The starting design is a 63-residue minibinder with three helices, set against a DUF4468 domain-containing protein from Weeksellaceae. Its first helix lies across the target's strands, its second rests against the target's loops, and its third runs beside a target helix. All structures and outcomes here are computed, with a model judging predicted interfaces in place of any measurement.

Target sequence: MNKHKLFALVFLIISSFTFAQKRYVDVELIKNNNDTIHSTMMVIVNLFNKKLINDASFYKKAILVDTNKKKTAKIKAREIKSLSFTNLYDRKVTYVNDGSQLKVLVFDGKIKWYQRISQHLMDGSISYHDYLVNEKGEVFQLGLFNHRKNQLSKAIADNPELLKEIEDQRMDNIDLVDILTRYNDSKN

Starting design: MDRRLYNLAIDYYRQSSNGGSSEELVEEFKKILKANKISSKDAKKLVKSFERLLRYREKKRKR

Here is the predicted structure of the unmutated complex.
Amino acid sequence: MNKHKLFALVFLIISSFTFAQKRYVDVELIKNNNDTIHSTMMVIVNLFNKKLINDASFYKKAILVDTNKKKTAKIKAREIKSLSFTNLYDRKVTYVNDGSQLKVLVFDGKIKWYQRISQHLMDGSISYHDYLVNEKGEVFQLGLFNHRKNQLSKAIADNPELLKEIEDQRMDNIDLVDILTRYNDSKN
Amino acid sequence: MDRRLYNLAIDYYRQSSNGGSSEELVEEFKKILKANKISSKDAKKLVKSFERLLRYREKKRKR
Repeated sequence: MNKHKLFALVFLIISSFTFAQKRYVDVELIKNNNDTIHSTMMVIVNLFNKKLINDASFYKKAILVDTNKKKTAKIKAREIKSLSFTNLYDRKVTYVNDGSQLKVLVFDGKIKWYQRISQHLMDGSISYHDYLVNEKGEVFQLGLFNHRKNQLSKAIADNPELLKEIEDQRMDNIDLVDILTRYNDSKN
Repeated sequence: MDRRLYNLAIDYYRQSSNGGSSEELVEEFKKILKANKISSKDAKKLVKSFERLLRYREKKRKR
């Protein structure tokens, strides 16, 4: 079996699983022009957890359907002011546009952690953009590698104990959740 | 640490029900990691981070 035939077989198997991953949620979509749409949105769920919605479903565009699941509209994410729905765990979720992309709050506190999802122009792959907003409203885009650690350090600079703790660590050894929860629990 | 795996924990945290017990959510997350064939070492780190997020969420809700 040559590698091209093996690759094609694997691709066909992966493609058939995509059909089984479709779910539908009732959505309230507000466009930048303030038009409000109440419709049904098609979402793709995780292969191994059919309740876990993949954000790729709408980070680029929202696909709306009718009662027969026929596509009625594709609305670009950059034209969406807000997107709200009850997810498959029965939680109401809201994504809001930050001026360019939809974003979601990961957790709240003295420092707020947001994520945006973007797609690479060349290969269509998905990347996650983490950023932090402190109490003064200052924004720290975490980025990658050394820049990510530098931005994290700036965001927590008013907690010298935490800052000292991460100073000697490589970014890939730093647990972002641990640092941010401890920062938000601190008394200063 | 693989950022895609870390984001899986974040995605599950954001979407999972508050109505279930923390223990039930952690067990479900462990099953997701096993299904994605995550190494035992990485799974331990991800479970720790997920548990911390759940505790933080519970603390915020009590206020």

Each trial replaces binder residues in the parent, the best design so far.

## Trial 1

Q: The binder's Arg14 forms a salt bridge with the target's Asp55, hydrogen-bonds to Tyr95 and packs against Val104 and Val106. What does R14W do?

A: It is predicted to weaken binding greatly, and the model finds no reliable placement for the binder. Tryptophan probably fits poorly where arginine offers both a slender, greasy stem and a charged tip.

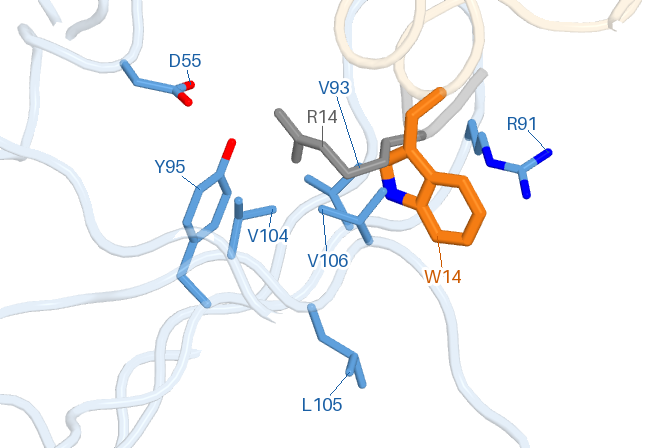
R14W near the target's Asp55, Tyr95, Val104 and Val106, with the old side chain gray, the new one orange and target residues blue. These views use one predicted model apiece and draw its polar contacts as dashes; some don't hold up in repeat predictions, and the text doesn't count them.

## Trial 2

Q: The binder's Ser17 touches the target's Tyr89, while its Ser49 hydrogen-bonds to the target's Asp175 and touches Val177. How do S17N and S49G fare together?

A: The result is a predicted loss. Asn17 keeps its contact and adds a hydrogen bond to the Tyr89 backbone, but Gly49 only grazes Val177. The binder's Tyr6 also loses Val177, and its Arg14 loses Val106. Thinner packing around Val177 is a plausible cause.

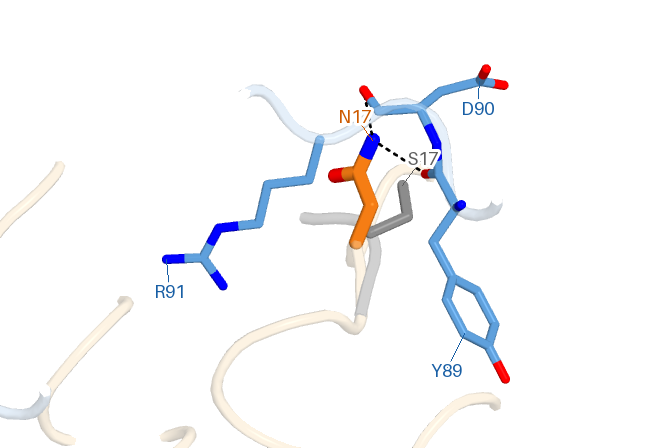
S17N beside the target's Tyr89, Asp90 and Arg91.

## Trial 3

Q: The binder's Ala35 rests on the target's Phe48, and its Arg57 sits near the target's like-charged Arg91. What follows from A35S with R57M?

A: A large predicted loss follows, with no trustworthy pose. Serine may suit the aromatic ring less well than alanine, but the contacts do not explain so steep a drop.

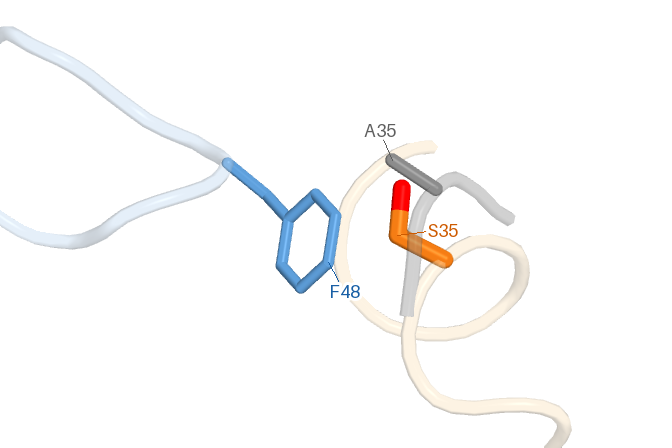
A35S beside the target's Phe48.

## Trial 4

Q: The binder's Tyr6 hydrogen-bonds to the target's Asp175 and the backbone of Val177, which it also packs against. The binder's Tyr13 brushes Val106, and its Arg14 pairs with Asp55. What about Y6A, Y13W and R14W?

A: This variant is far inferior by the score, and its placement is uncertain. R14W alone already gives a large predicted loss, so little can be learned about the other replacements.

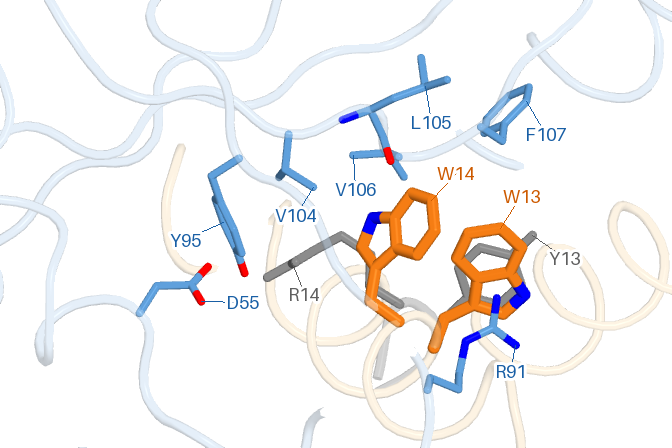
R14W and Y13W, overlaid on the parent's pose, near the target's Asp55, Tyr95 and Val106.

## Trial 5

Q: The binder's Arg52 makes salt bridges to the target's Asp175 and Asp178 and lies against Val177 and Thr181. Its Lys60 skims the target's Asp108 and Gly109. How does R52F with K60M compare?

A: The pair is predicted to diminish binding sharply, leaving no dependable pose. A rigid ring may sit badly on this acidic patch, though Met60 could also be responsible.

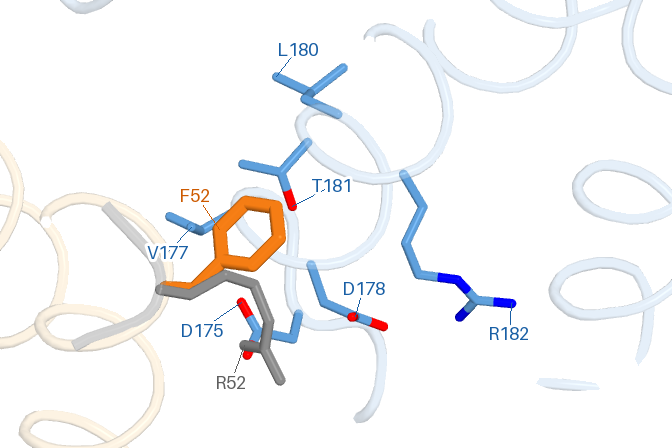
R52F, overlaid on the parent's pose, near the target's Asp175, Val177, Asp178 and Thr181.

## Trial 6

Q: The binder's Gln15 packs against the target's Leu52 and Ile53, with hydrogen bonds to the Ile53 backbone and Asn87. Its Tyr56 lies on the target's Phe107, Thr181 and Asn184, hydrogen-bonding to Asn184 and the Asp108 backbone. What happens with Q15M and Y56R?

A: Predicted binding falls steeply, and the binder cannot be placed with confidence. Both original residues combine packing with hydrogen bonds, so either replacement could disrupt a close fit.

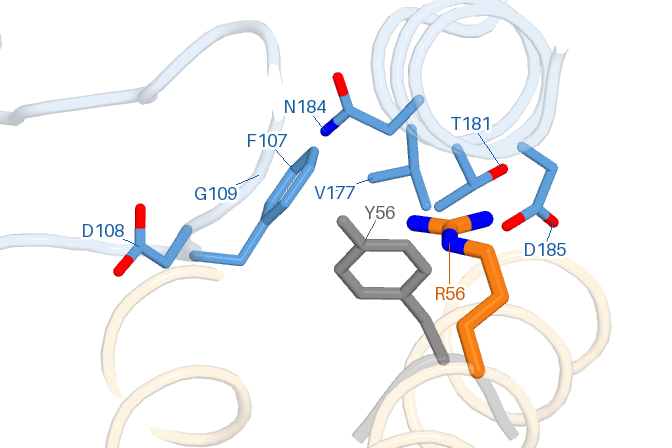
Y56R, overlaid on the parent's pose, near the target's Phe107, Asp108, Thr181 and Asn184.

## Trial 7

Q: The binder's Leu8 only just reaches the target's Asn46 and Leu52. What is the effect of L8F?

A: Predicted binding is about the same, so the parent stays. Phe8 settles against the target's Leu52, but the binder's Leu53 loses the target's Phe107, and the two effects may cancel.

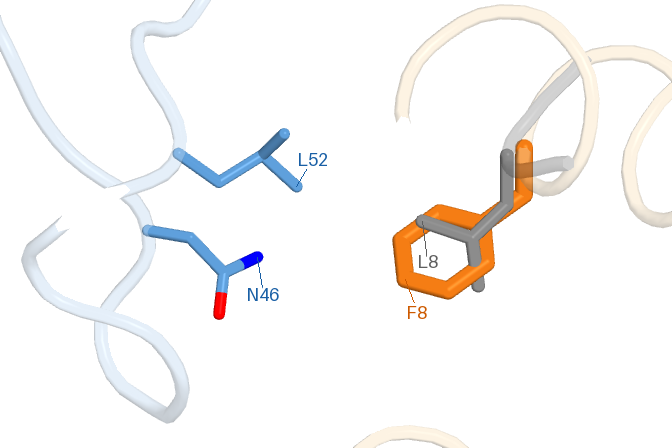
L8F beside the target's Asn46 and Leu52.

## Trial 8

Q: What does R52L do at the binder's Arg52, the partner of the target's Asp175 and Asp178?

A: The design is roughly level by the score and is not kept. The new leucine simply rests against Asp178. The salt bridges appear dispensable, so their removal alone is unlikely to explain trial 5.

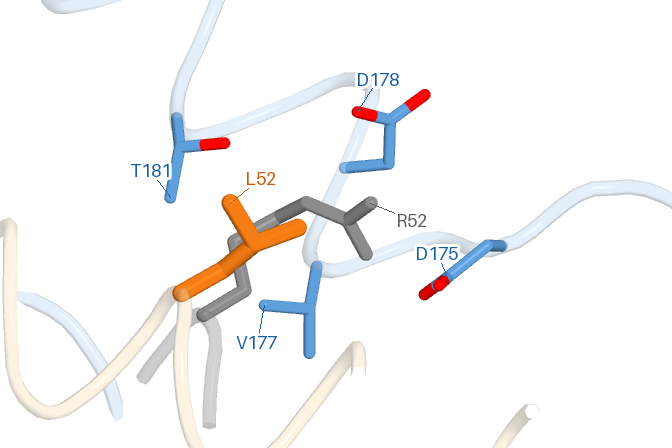
R52L near the target's Asp175, Val177, Asp178 and Thr181.

## Trial 9

Q: The binder's Tyr12 packs against the target's Leu52 and Tyr89, and its Arg52 bridges to Asp175 and Asp178. How do Y12F and R52K fare?

A: There is no clear predicted change, and the parent stands. Phe12 keeps Tyr89 but leaves the target's Leu52. Lys52 keeps the salt bridges while losing Val177 and Thr181. These conservative replacements seem to preserve what matters.

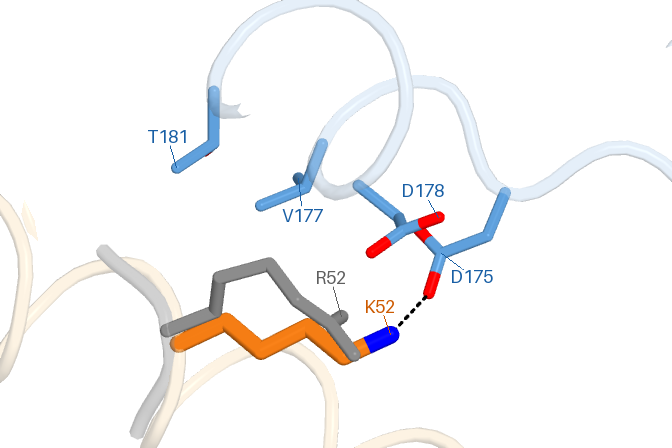
R52K near the target's Asp175, Val177, Asp178 and Thr181.

## Trial 10

Q: The binder's Asn36 lies against the target's Phe48. What comes of N36M?

A: It is predicted to strengthen binding, and this design becomes the parent. Met36 touches the same ring, where a flexible, nonpolar side chain is probably a better match than a polar amide.

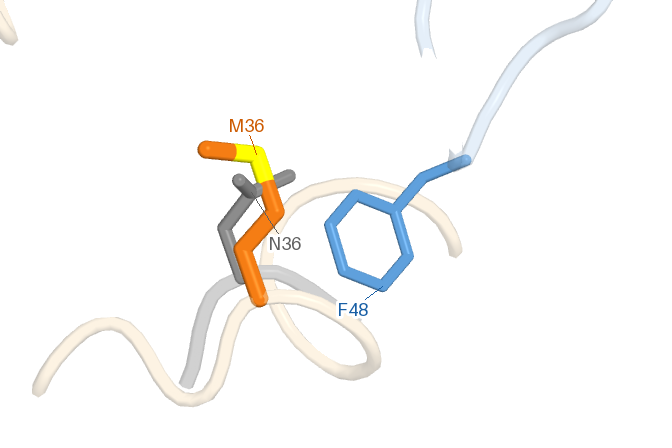
N36M beside the target's Phe48.

## Trial 11

Q: The binder's Asn7 hydrogen-bonds to the target's Gln115 and packs against Tyr128. Its Tyr56 spans the target's Phe107, Asp108, Thr181, Asn184 and Asp185. What about N7M with Y56I?

A: The pair is predicted to weaken binding severely, and no convincing pose emerges. Both replacements remove hydrogen-bonding groups, and isoleucine lacks tyrosine's reach. Either could account for the drop.

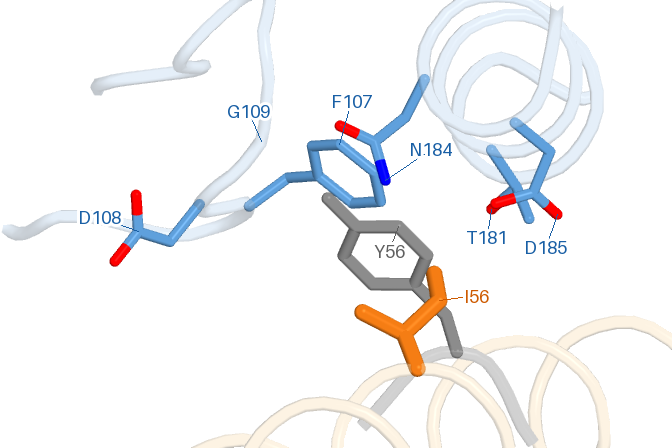
Y56I near the target's Phe107, Asp108, Thr181, Asn184 and Asp185.

## Trial 12

Q: In this parent, the binder's Tyr12 touches the target's Leu52, its Asn18 grazes Arg91, and its Arg52 pairs with Asp175 and Asp178. What do Y12F, N18D and R52K do together?

A: They bring a predicted gain, and all three carry forward. Asp18 forms a salt bridge with Arg91, Phe12 touches the target's Leu52 and Tyr89, and Lys52 keeps its salt bridges. The binder's Glu28 also packs against Tyr89. The new charge pair is the likeliest cause, since the other two replacements were neutral in trial 9, although on a different parent.

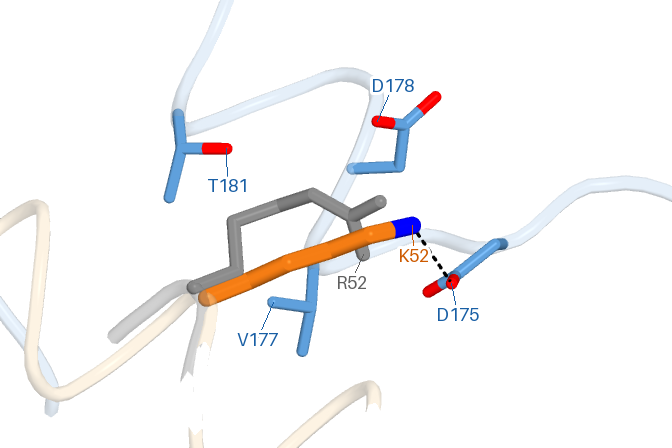
R52K beside the target's Asp175, Val177, Asp178 and Thr181.

## Trial 13

Q: The binder's Asn7 still engages the target's Gln115 and Tyr128, while its Ser49 now makes only glancing contact with Asp175 and Val177. How do N7Q and S49L compare?

A: Together they are predicted to boost binding, giving a new parent. Gln7 keeps the same contacts, and Leu49 packs against Val177. Elsewhere, the binder's Tyr6, Arg14 and Glu28 lose contacts with the target's Asp175, Val106 and Asn49, respectively. Better cover for Val177 would fit with trial 2, but neither replacement is tested alone.

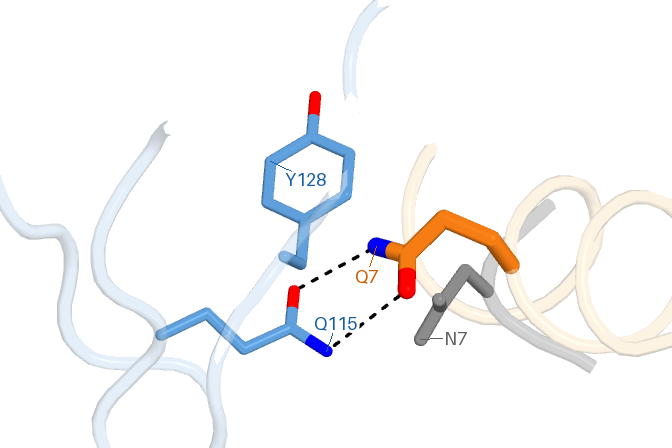
N7Q beside the target's Gln115 and Tyr128.

## Trial 14

Q: The backbone of the binder's Ser16 hydrogen-bonds to the target's Arg91, and its Ile32 rests on the target's Asn49. What happens with S16A and I32D?

A: Predicted binding holds about steady, so neither is adopted. Ala16 keeps the backbone bond, which needs no particular side chain. Asp32 adds a hydrogen bond to Asn49, perhaps offset by the one the binder's Arg4 loses to the target's Ser125.

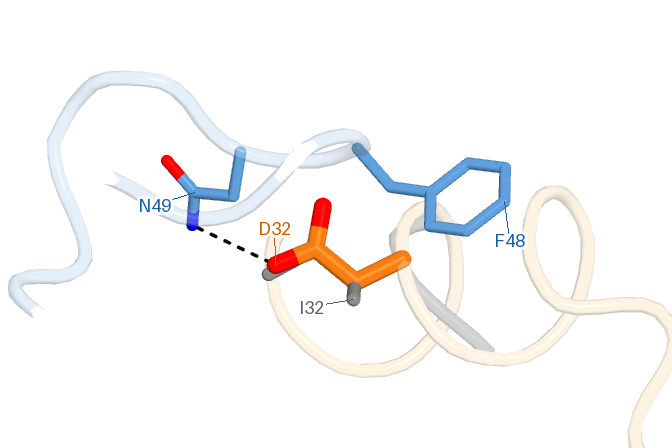
I32D beside the target's Phe48 and Asn49.

## Trial 15

Q: The binder's Asp18 pairs with the target's Arg91, and its Tyr56 contacts Phe107, Asp108, Thr181 and Asn184. What is the result of D18Y with Y56H?

A: The variant is inferior by the score and is set aside. Tyr18 finds no lasting partner. His56 keeps Phe107 and the Asp108 backbone bond but loses Thr181 and Asn184. The missing salt bridge and shorter side chain probably outweigh a new hydrogen bond from the binder's Ser17 to the target's Tyr89 backbone.

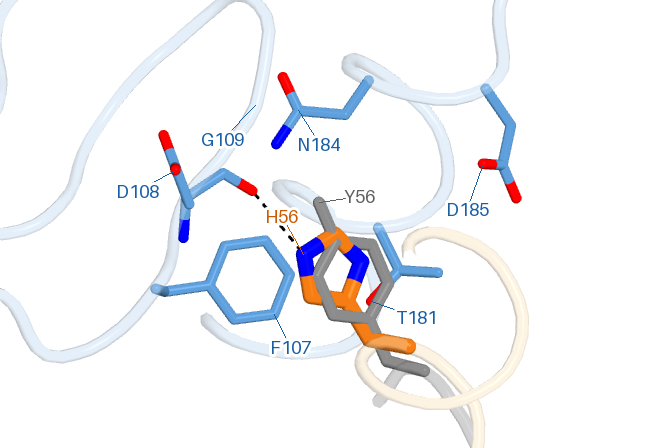
Y56H near the target's Phe107, Asp108, Thr181 and Asn184.

## What the target wants

The best design comes from trial 13 and carries N7Q, Y12F, N18D, N36M, S49L and R52K. It is far superior to the start by the score, with a confidently predicted interface.

Final design: MDRRLYQLAIDFYRQSSDGGSSEELVEEFKKILKAMKISSKDAKKLVKLFEKLLRYREKKRKR

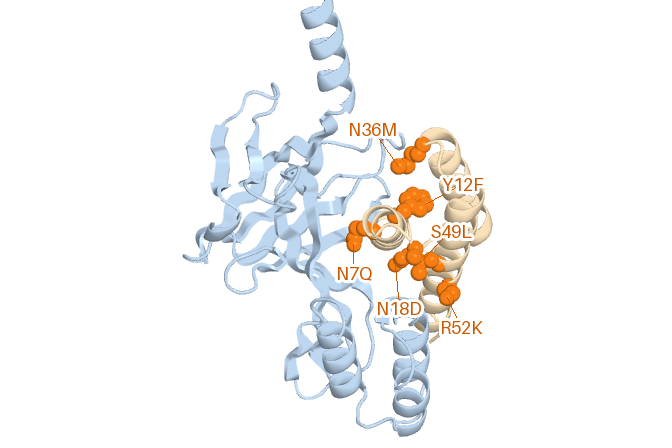
The final complex, with the target pale blue, the binder pale orange and side chains that differ from the start as orange spheres.

The predictions favor a binder that keeps Arg14 against the target's Asp55 and Tyr95. They also appear to favor Tyr56 between the target's Phe107 and Asn184, Gln15 at the target's Ile53, and an amide at binder position 7 facing Gln115, though these positions are only changed alongside others.

The predicted gains point to methionine at binder position 36 against Phe48 and, less certainly, leucine at 49 against Val177 and aspartate at 18 opposite Arg91. Binder position 52 tolerates arginine, lysine or leucine, and position 12 accepts tyrosine or phenylalanine.

The clearest thing to avoid is tryptophan at binder position 14. Glycine at 49, phenylalanine at 52, replacements of Tyr56 and the A35S and R57M pair also deserve caution, since each appears only in designs with predicted losses.